The target was a PPPDE domain-containing protein from the Aspergillaceae, or possibly a single domain of it. Its site combined several strands and neighbouring loops with a small stretch of helix, and the binder was a nanobody.

Target sequence: MSIKVSILVFKGDPLDYTKYRHTALFFEFPNGSTCTMHVEGAAGFFEFKTIDNYNPERSRSLTNKLIVAVLQDHISEEAIRGVVSRTPVKNTRQDMDWNCQNWVGDALARMVNSGHLNAAQKASAIDRMTDACLDAVDE

Starting nanobody: EVQLVESGGGLVQAGESLRLSCAASGSSVSKQTLGWYRQPPGKQREGVAAIYSVDDTAYAESVKGRFAISKANAKNTVYLQMNSLRPEDTAVYYCKVRVNLEFYWGQGTQVTVSS

Co-folded model of the target and the binder:
Amino acid sequence: MSIKVSILVFKGDPLDYTKYRHTALFFEFPNGSTCTMHVEGAAGFFEFKTIDNYNPERSRSLTNKLIVAVLQDHISEEAIRGVVSRTPVKNTRQDMDWNCQNWVGDALARMVNSGHLNAAQKASAIDRMTDACLDAVDE
Amino acid sequence: EVQLVESGGGLVQAGESLRLSCAASGSSVSKQTLGWYRQPPGKQREGVAAIYSVDDTAYAESVKGRFAISKANAKNTVYLQMNSLRPEDTAVYYCKVRVNLEFYWGQGTQVTVSS
């Protein structure tokens, strides 16, 4: 039984712009529980947040659930939370173009460096996330 | 608990202005992205304006140049300044915030623009 990792992509709200499409990491654990991890806020005020047992299928703004990987069996929920939750949140004046999409990329890179994913899985996931965000209809 | 309360709606003539307010509690408007929606009579709710930061706002094409969204952080309030109003702007106006993937809506304020 293995942890499944997905990227959730949400339409921009109230207006659907590429850079404001929201993204989150969605983890499905072997015991049937889930954890959603993301950064949320206005630019310069992002905060790391988690939601246990969030059901993305009930969201009216969800556009994509992009499977990143099914992890190796030995990788624990605790290991994942430790790696992902420590992904830096960038809120300085130099970071005003940084957003939740960048955080997802940074978190996936940290998972690669910890041996949870390989580089090809990360690259494929980021490409698909980027394509999903480019589908924004109001820009 | 996050709560939003809209005010400032009313009946106006075409070409006039109104300013809507969205007072927030349980969340700081300075740290959040907030937006305005409207629901015209018999139609689907549609997005109107968003404020992502002090310098980063977005508008529906139908309201660009006429509407302006802003924050007053000291009052924990978001405003929608509506100028050059048209009959098609008639709607219930709602503000909305997302906090940790949960959406919080106000109860709405009616704007009616007569010709």
């Amino acid at each position: 039984m293995s942890i499944k990792v997905s990227i959730l992509v949400f339409k921009g709200d109230p207006l659907d712009y590429t850079k404001y499409r929201h993204t989150a990491l969605f983890f499905e654990f072997p015991n049937g529980s889930t954890c959603t991890m993301h950064v949320e806020g206005a630019a310069g005020f992002f905060e790391f947040k988690t939601i246990d047992n969030y059901n993305p299928e009930r969201s009216r703004s969800l556009t994509n659930k992009l499977i990143v990987a099914v992890l190796q069996d030995h990788i624990s929920e605790e290991a994942i939370r430790g790696v992902v939750s420590r992904t830096p949140v960038k809120n300085t004046r130099q970071d005003m173009d940084w957003n939740c999409q960048n955080w997802v990329g940074d978190a996936l890179a940290r998972m690669v460096n910890s041996g949870h994913l390989n580089a090809a899985q990360k690259a494929s996931a980021i490409d698909r996330m980027t394509d999903a965000c480019l589908d924004a209809v109001d820009e | 608990e996050v709560q939003l309360v809209e005010s400032g709606g009313g009946l106006v003539q075409a070409g006039e202005s109104l300013r809507l307010s969205c007072a927030a509690s349980g969340s700081s408007v300075s740290k959040q992205t907030l937006g305005w929606y409207r629901q015209p009579p018999g139609k689907q709710r549609e997005g109107v304006a968003a404020i992502y930061s002090v310098d980063d706002t977005a508008y529906a094409e139908s309201v660009k140049g006429r509407f302006a969204i802003s924050k007053a952080n000291a009052k924990n309030t978001v405003y929608l300044q509506m100028n050059s109003l048209r009959p098609e702007d008639t709607a219930v106006y709602y503000c909305k915030v997302r906090v940790n993937l949960e959406f919080y809506w106000g109860q709405g304020t009616q704007v009616t623009v007569s010709s």

Nothing here was measured: the structures and the effects on binding were a prediction model's guesses, presumably sensible ones. Residues are numbered sequentially along each chain, not by an antibody scheme.

At the start, the nanobody's CDR3 lay against the target's strands around H38, E40 and I51. CDR1 met the target loop carrying A42 and F45, while CDR2 reached target residues between P14 and Y20. Binder Y37, K96 and F103 gathered around target D13.

The first design, V99S in CDR3, reduced predicted binding. Valine had only grazed target E40 and K49, and serine made a backbone hydrogen bond to E40. Its neighbours changed too: binder R98 lost its packing against target H22 and its salt bridge to E40, and binder N100 lost its hydrogen bond to target H38. A small side chain here may have supported the loop less well.

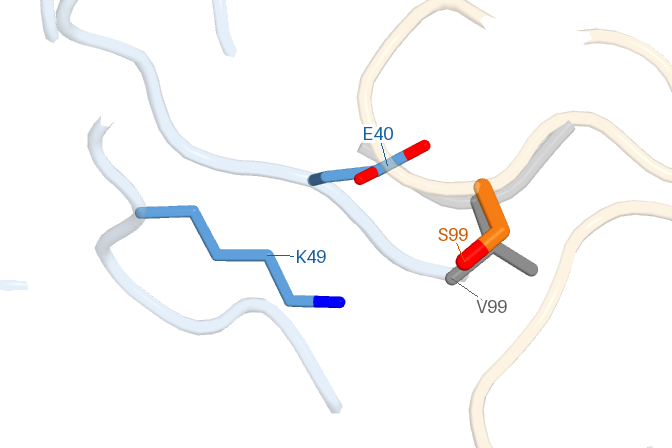
V99S beside target E40 and K49, with the old side chain in gray, the new one in orange and target residues in blue. Only one of the repeated predictions is pictured each time, with dashes for its possible hydrogen bonds; the text follows the consensus of the predictions, so the two can differ.

K31W, in CDR1, made the nanobody far less likely to bind, by the model. Lysine had rested against target F45 while its backbone hydrogen-bonded to that of target A42. With tryptophan, the model could not place the binder reliably. The bulky indole may not have fitted where a slender, flexible chain had lain.

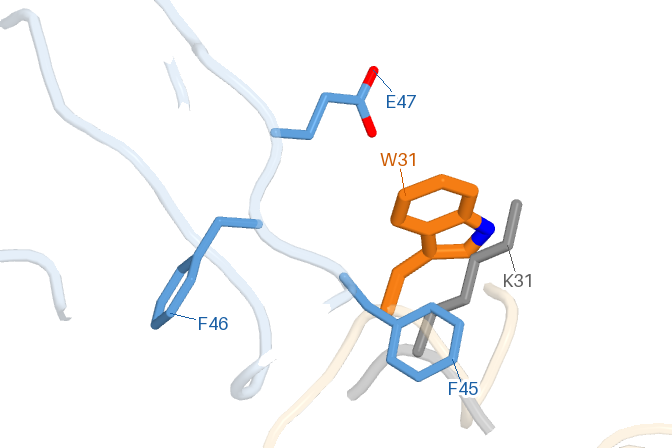
K31W with target F45, F46 and E47.

The CDR3 change L101I was predicted to diminish binding sharply. Leucine had nestled among target F10, H38, I51 and Y54, with a backbone hydrogen bond to E40. Isoleucine kept all of these, and binder R98 gained packing against target E40, so the contacts did not explain the result. Branching closer to the backbone may have suited the loop or this largely hydrophobic patch poorly.

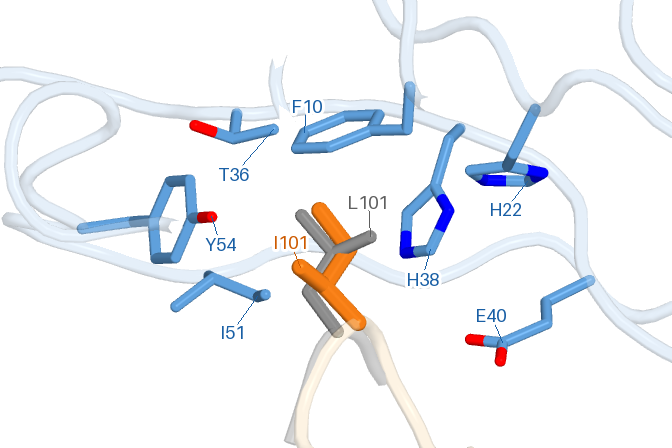
L101I among target residues including F10, H38, E40, I51 and Y54.

Further along CDR3, F103I gave a poorer predicted binder. The phenylalanine ring had lain against target D13, whereas isoleucine found no lasting partner on the target. Binder L101 also lost its backbone hydrogen bond to target E40. A branched aliphatic group apparently offered nothing in place of the ring.

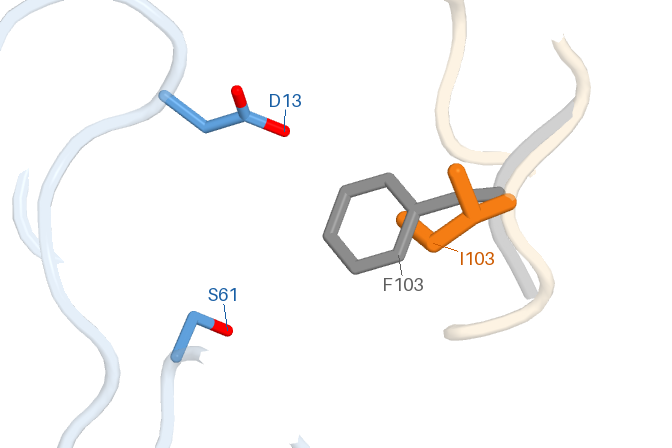
F103I near target D13 and S61.

With D56I in CDR2, predicted binding was greatly reduced. Aspartate had formed a salt bridge with target K19 and had both hydrogen-bonded to and leaned on target Y20. The variant yielded no dependable complex. Isoleucine could supply neither the charge nor a side-chain hydrogen bond, which probably mattered against this helix.

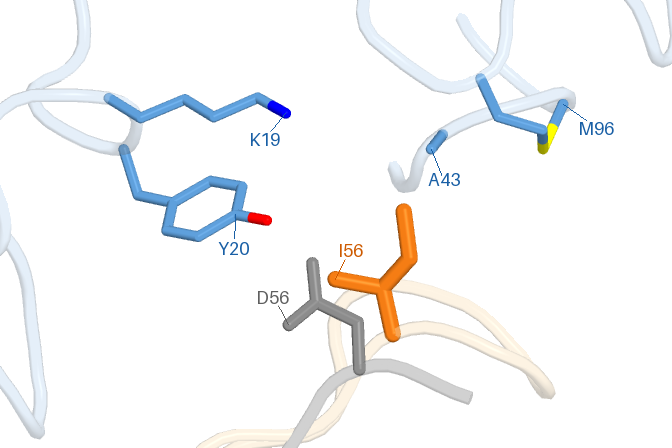
D56I with target K19, Y20, A43 and M96.

One design paired S30N in CDR1 with V99A in CDR3, and it was expected to hurt binding badly. Asparagine, like serine, only brushed target A42 and F45, while alanine kept a faint touch on target E40 but not K49. As with V99S, binder R98 let go of target H22 and E40, and binder N100 lost its bond to target H38, although binder R98 and F103 now reached target S61. The resemblance cast suspicion on the small residue at 99, but neither change was tested alone.

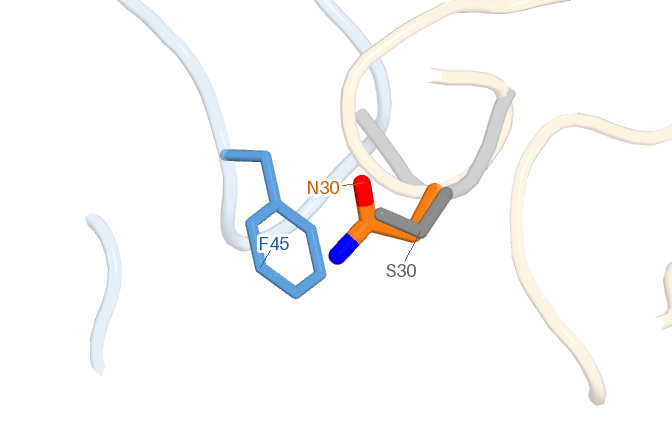
S30N beside target F45.

F103L produced a much poorer predicted binder. The ring that had covered target D13 was gone, and no trustworthy arrangement of the two proteins emerged. Leucine thus failed to stand in for phenylalanine, as isoleucine had, suggesting that hydrophobicity alone was of little use at this CDR3 position.

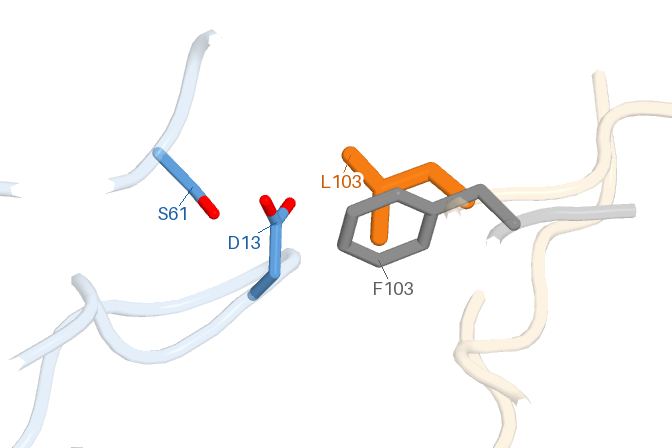
F103L near target D13 and S61.

The model rated N100V, also in CDR3, far less likely to bind. Asparagine had hydrogen-bonded to target H38 and the backbone of T50, lain against K49 and I51, and bonded through its own backbone to E40. The variant's position on the target was uncertain. Valine lacked the amide that could both donate and accept hydrogen bonds, a plausible reason for the drop.

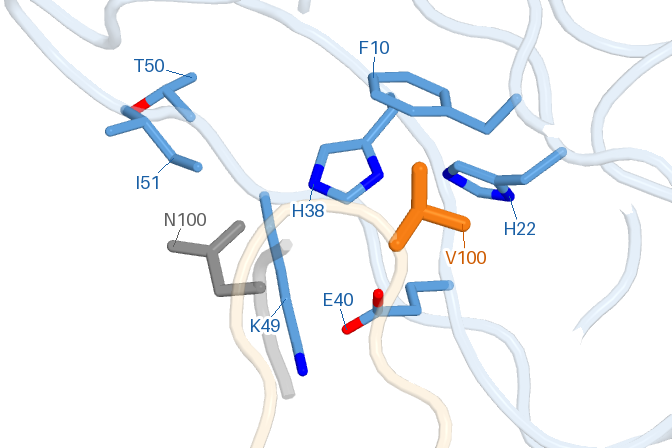
N100V laid onto the earlier design's pose, with target residues including H38, E40, K49, T50 and I51.

T57N and A58I, made together in CDR2, improved predicted binding over the starting nanobody, which until then had remained the current lead. Position 57 had no consistent contact with the target before or after. At 58, alanine had reached only target Y17, whereas isoleucine spanned L15, Y17 and Y20, and the backbone of binder Y52 gained a hydrogen bond to that of target A43. Fuller coverage of this hydrophobic patch was a likely explanation, though the changes were not separated. Both were carried forward.

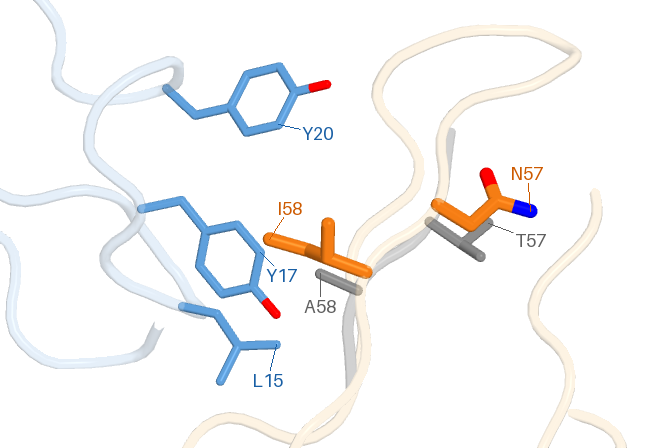
A58I and T57N with target L15, Y17 and Y20.

Added to the new current lead, S30E in CDR1 was predicted to boost binding. Serine had merely skimmed target A42 and F45, while glutamate settled against the F45 ring. No salt bridge appeared, so the benefit may have come from the longer side chain's reach more than from its charge. This change was kept as well.

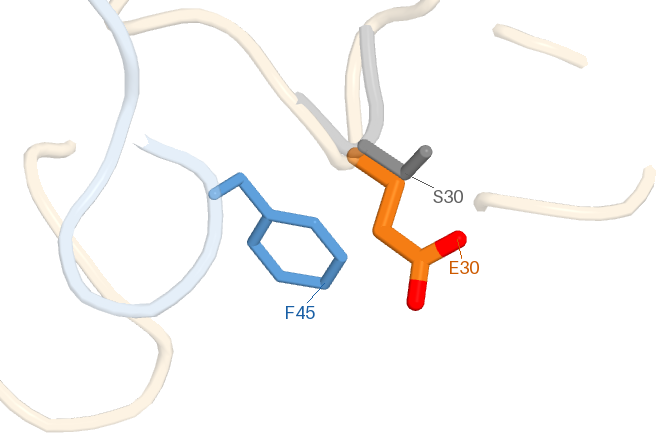
S30E beside target F45.

F103D gave a better predicted binder and joined the current lead. Locally it looked unfavorable, since a ring resting on target D13 gave way to a negative charge close to that same acid. However, binder R98 left target H22 and E40 to form a salt bridge with D13 and a hydrogen bond with S61. The arginine may have eased the repulsion between the acids, creating a polar network that isoleucine and leucine could not support. Binder L101 also lost its backbone hydrogen bond to target E40. That loss and the departure of R98 had each appeared in poorer designs, so neither was a reliable sign of harm by itself.

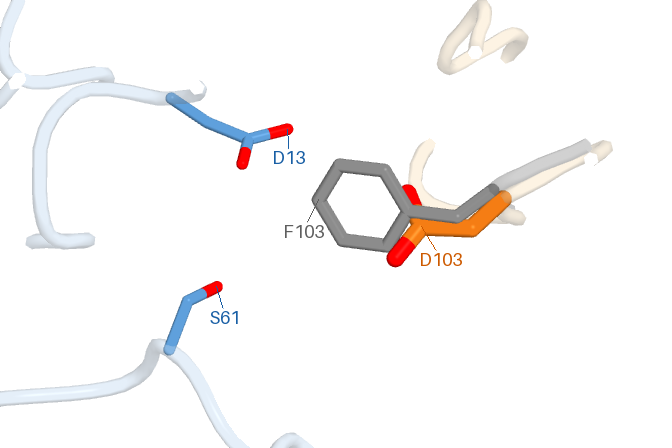
F103D near target D13 and S61.

I58K, in CDR2, left predicted binding essentially unchanged. Lysine kept the contact with target Y17 but gave up L15 and Y20, while binder Y52 regained a hydrogen bond to the backbone of target L15 that it had made at the start. The bond may have offset the lost packing. Broad hydrophobic coverage therefore seemed dispensable here, although the current lead retained isoleucine.

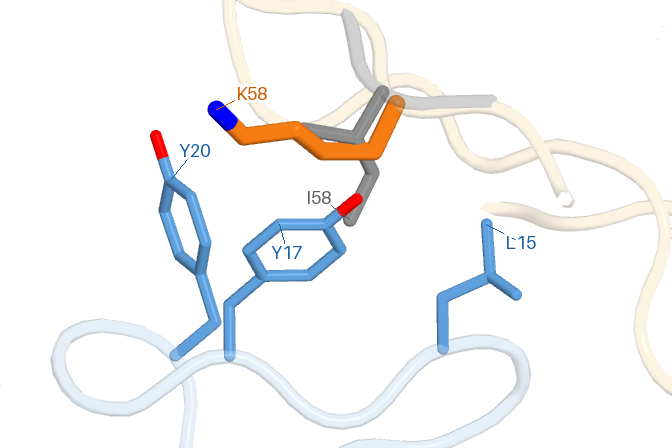
I58K with target L15, Y17 and Y20.

The CDR3 design R98K was about as likely to bind as the current lead, by the model. Arginine's salt bridge to target D13 and hydrogen bond to S61 were replaced by glancing contacts with D13, E40 and S61. A positive charge near the acids may have been enough, which cautioned against crediting those particular bonds for the effect of F103D. Arginine stayed.

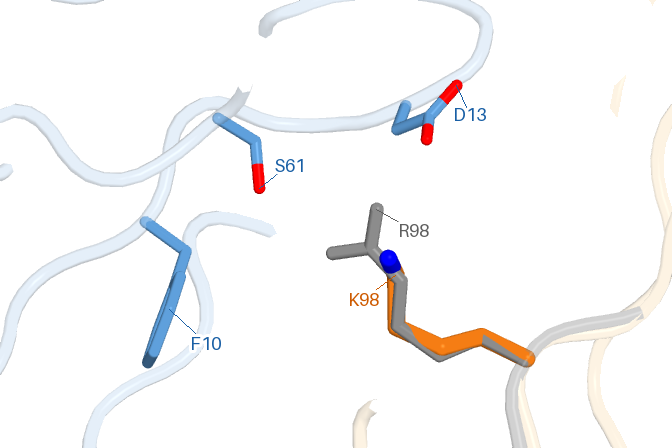
R98K with target F10, D13 and S61.

V99L was expected neither to help nor to hurt, and it was not adopted. Valine had lain at the fringe of target E40 and K49, and leucine just reached E40. Set beside the serine and alanine designs, which were made on an earlier background, this suggested that hydrophobic bulk at 99 served to shape CDR3 more than to grip the target.

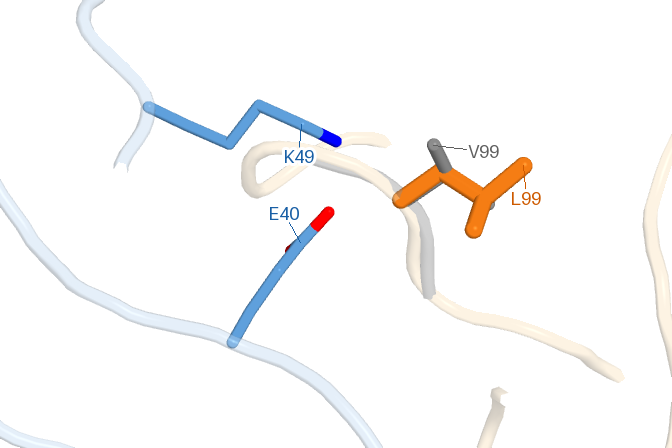
V99L beside target E40 and K49.

With Y59R in CDR2, predicted binding stayed about level. Tyrosine and arginine each made only marginal contact with target L15 and Y17. The position was probably peripheral enough to accept a charge in place of an aromatic ring. The current lead kept tyrosine.

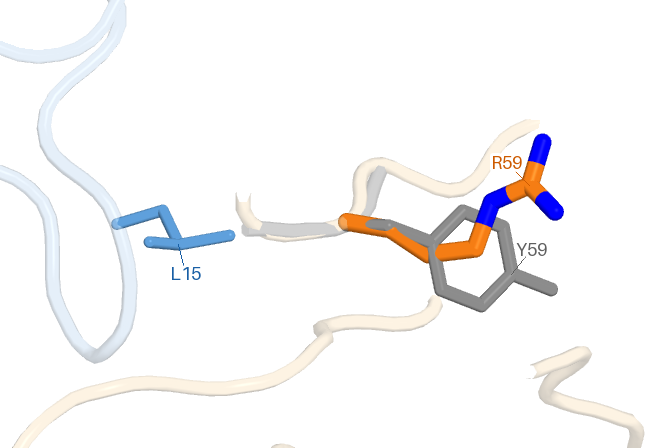
Y59R beside target L15.

The best design overall carried S30E, T57N, A58I and F103D. It was a far better predicted binder than the starting nanobody, and its interface was modelled with confidence.

Final nanobody: EVQLVESGGGLVQAGESLRLSCAASGSSVEKQTLGWYRQPPGKQREGVAAIYSVDDNIYAESVKGRFAISKANAKNTVYLQMNSLRPEDTAVYYCKVRVNLEDYWGQGTQVTVSS

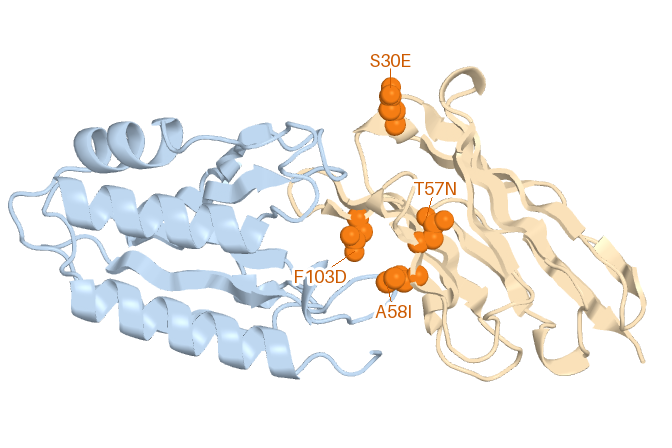
The whole final complex, with the target in pale blue, the binder in pale orange and the side chains that differ from the start as orange spheres.

Taken together, the predictions favored a CDR3 that met the target's strands with a hydrogen-bonding amide at 100 and a leucine at 101, the latter seated among target F10, H38, I51 and Y54. In CDR2 they favored an acid at 56 facing target K19 and Y20, along with asparagine at 57 combined with either isoleucine or lysine at 58. In CDR1 they favored long, flexible side chains, E30 and K31, against target F45. Around target D13, the preferred arrangement was polar, with aspartate at binder position 103 and either arginine or lysine at 98. Binder Y37 and K96 also bonded to D13, and binder T33, A50 and Y52 lay against target A42, P14 and Y20 respectively, but none of these positions was varied.

The changes to avoid, by the model, were aliphatic replacements for the polar residues at 56 and 100, tryptophan at 31, isoleucine at 101, isoleucine or leucine at 103, and probably any small side chain at 99. Positions 58, 59 and 98 showed room for variation, while at 101 even an isomer of the original residue carried a large predicted cost.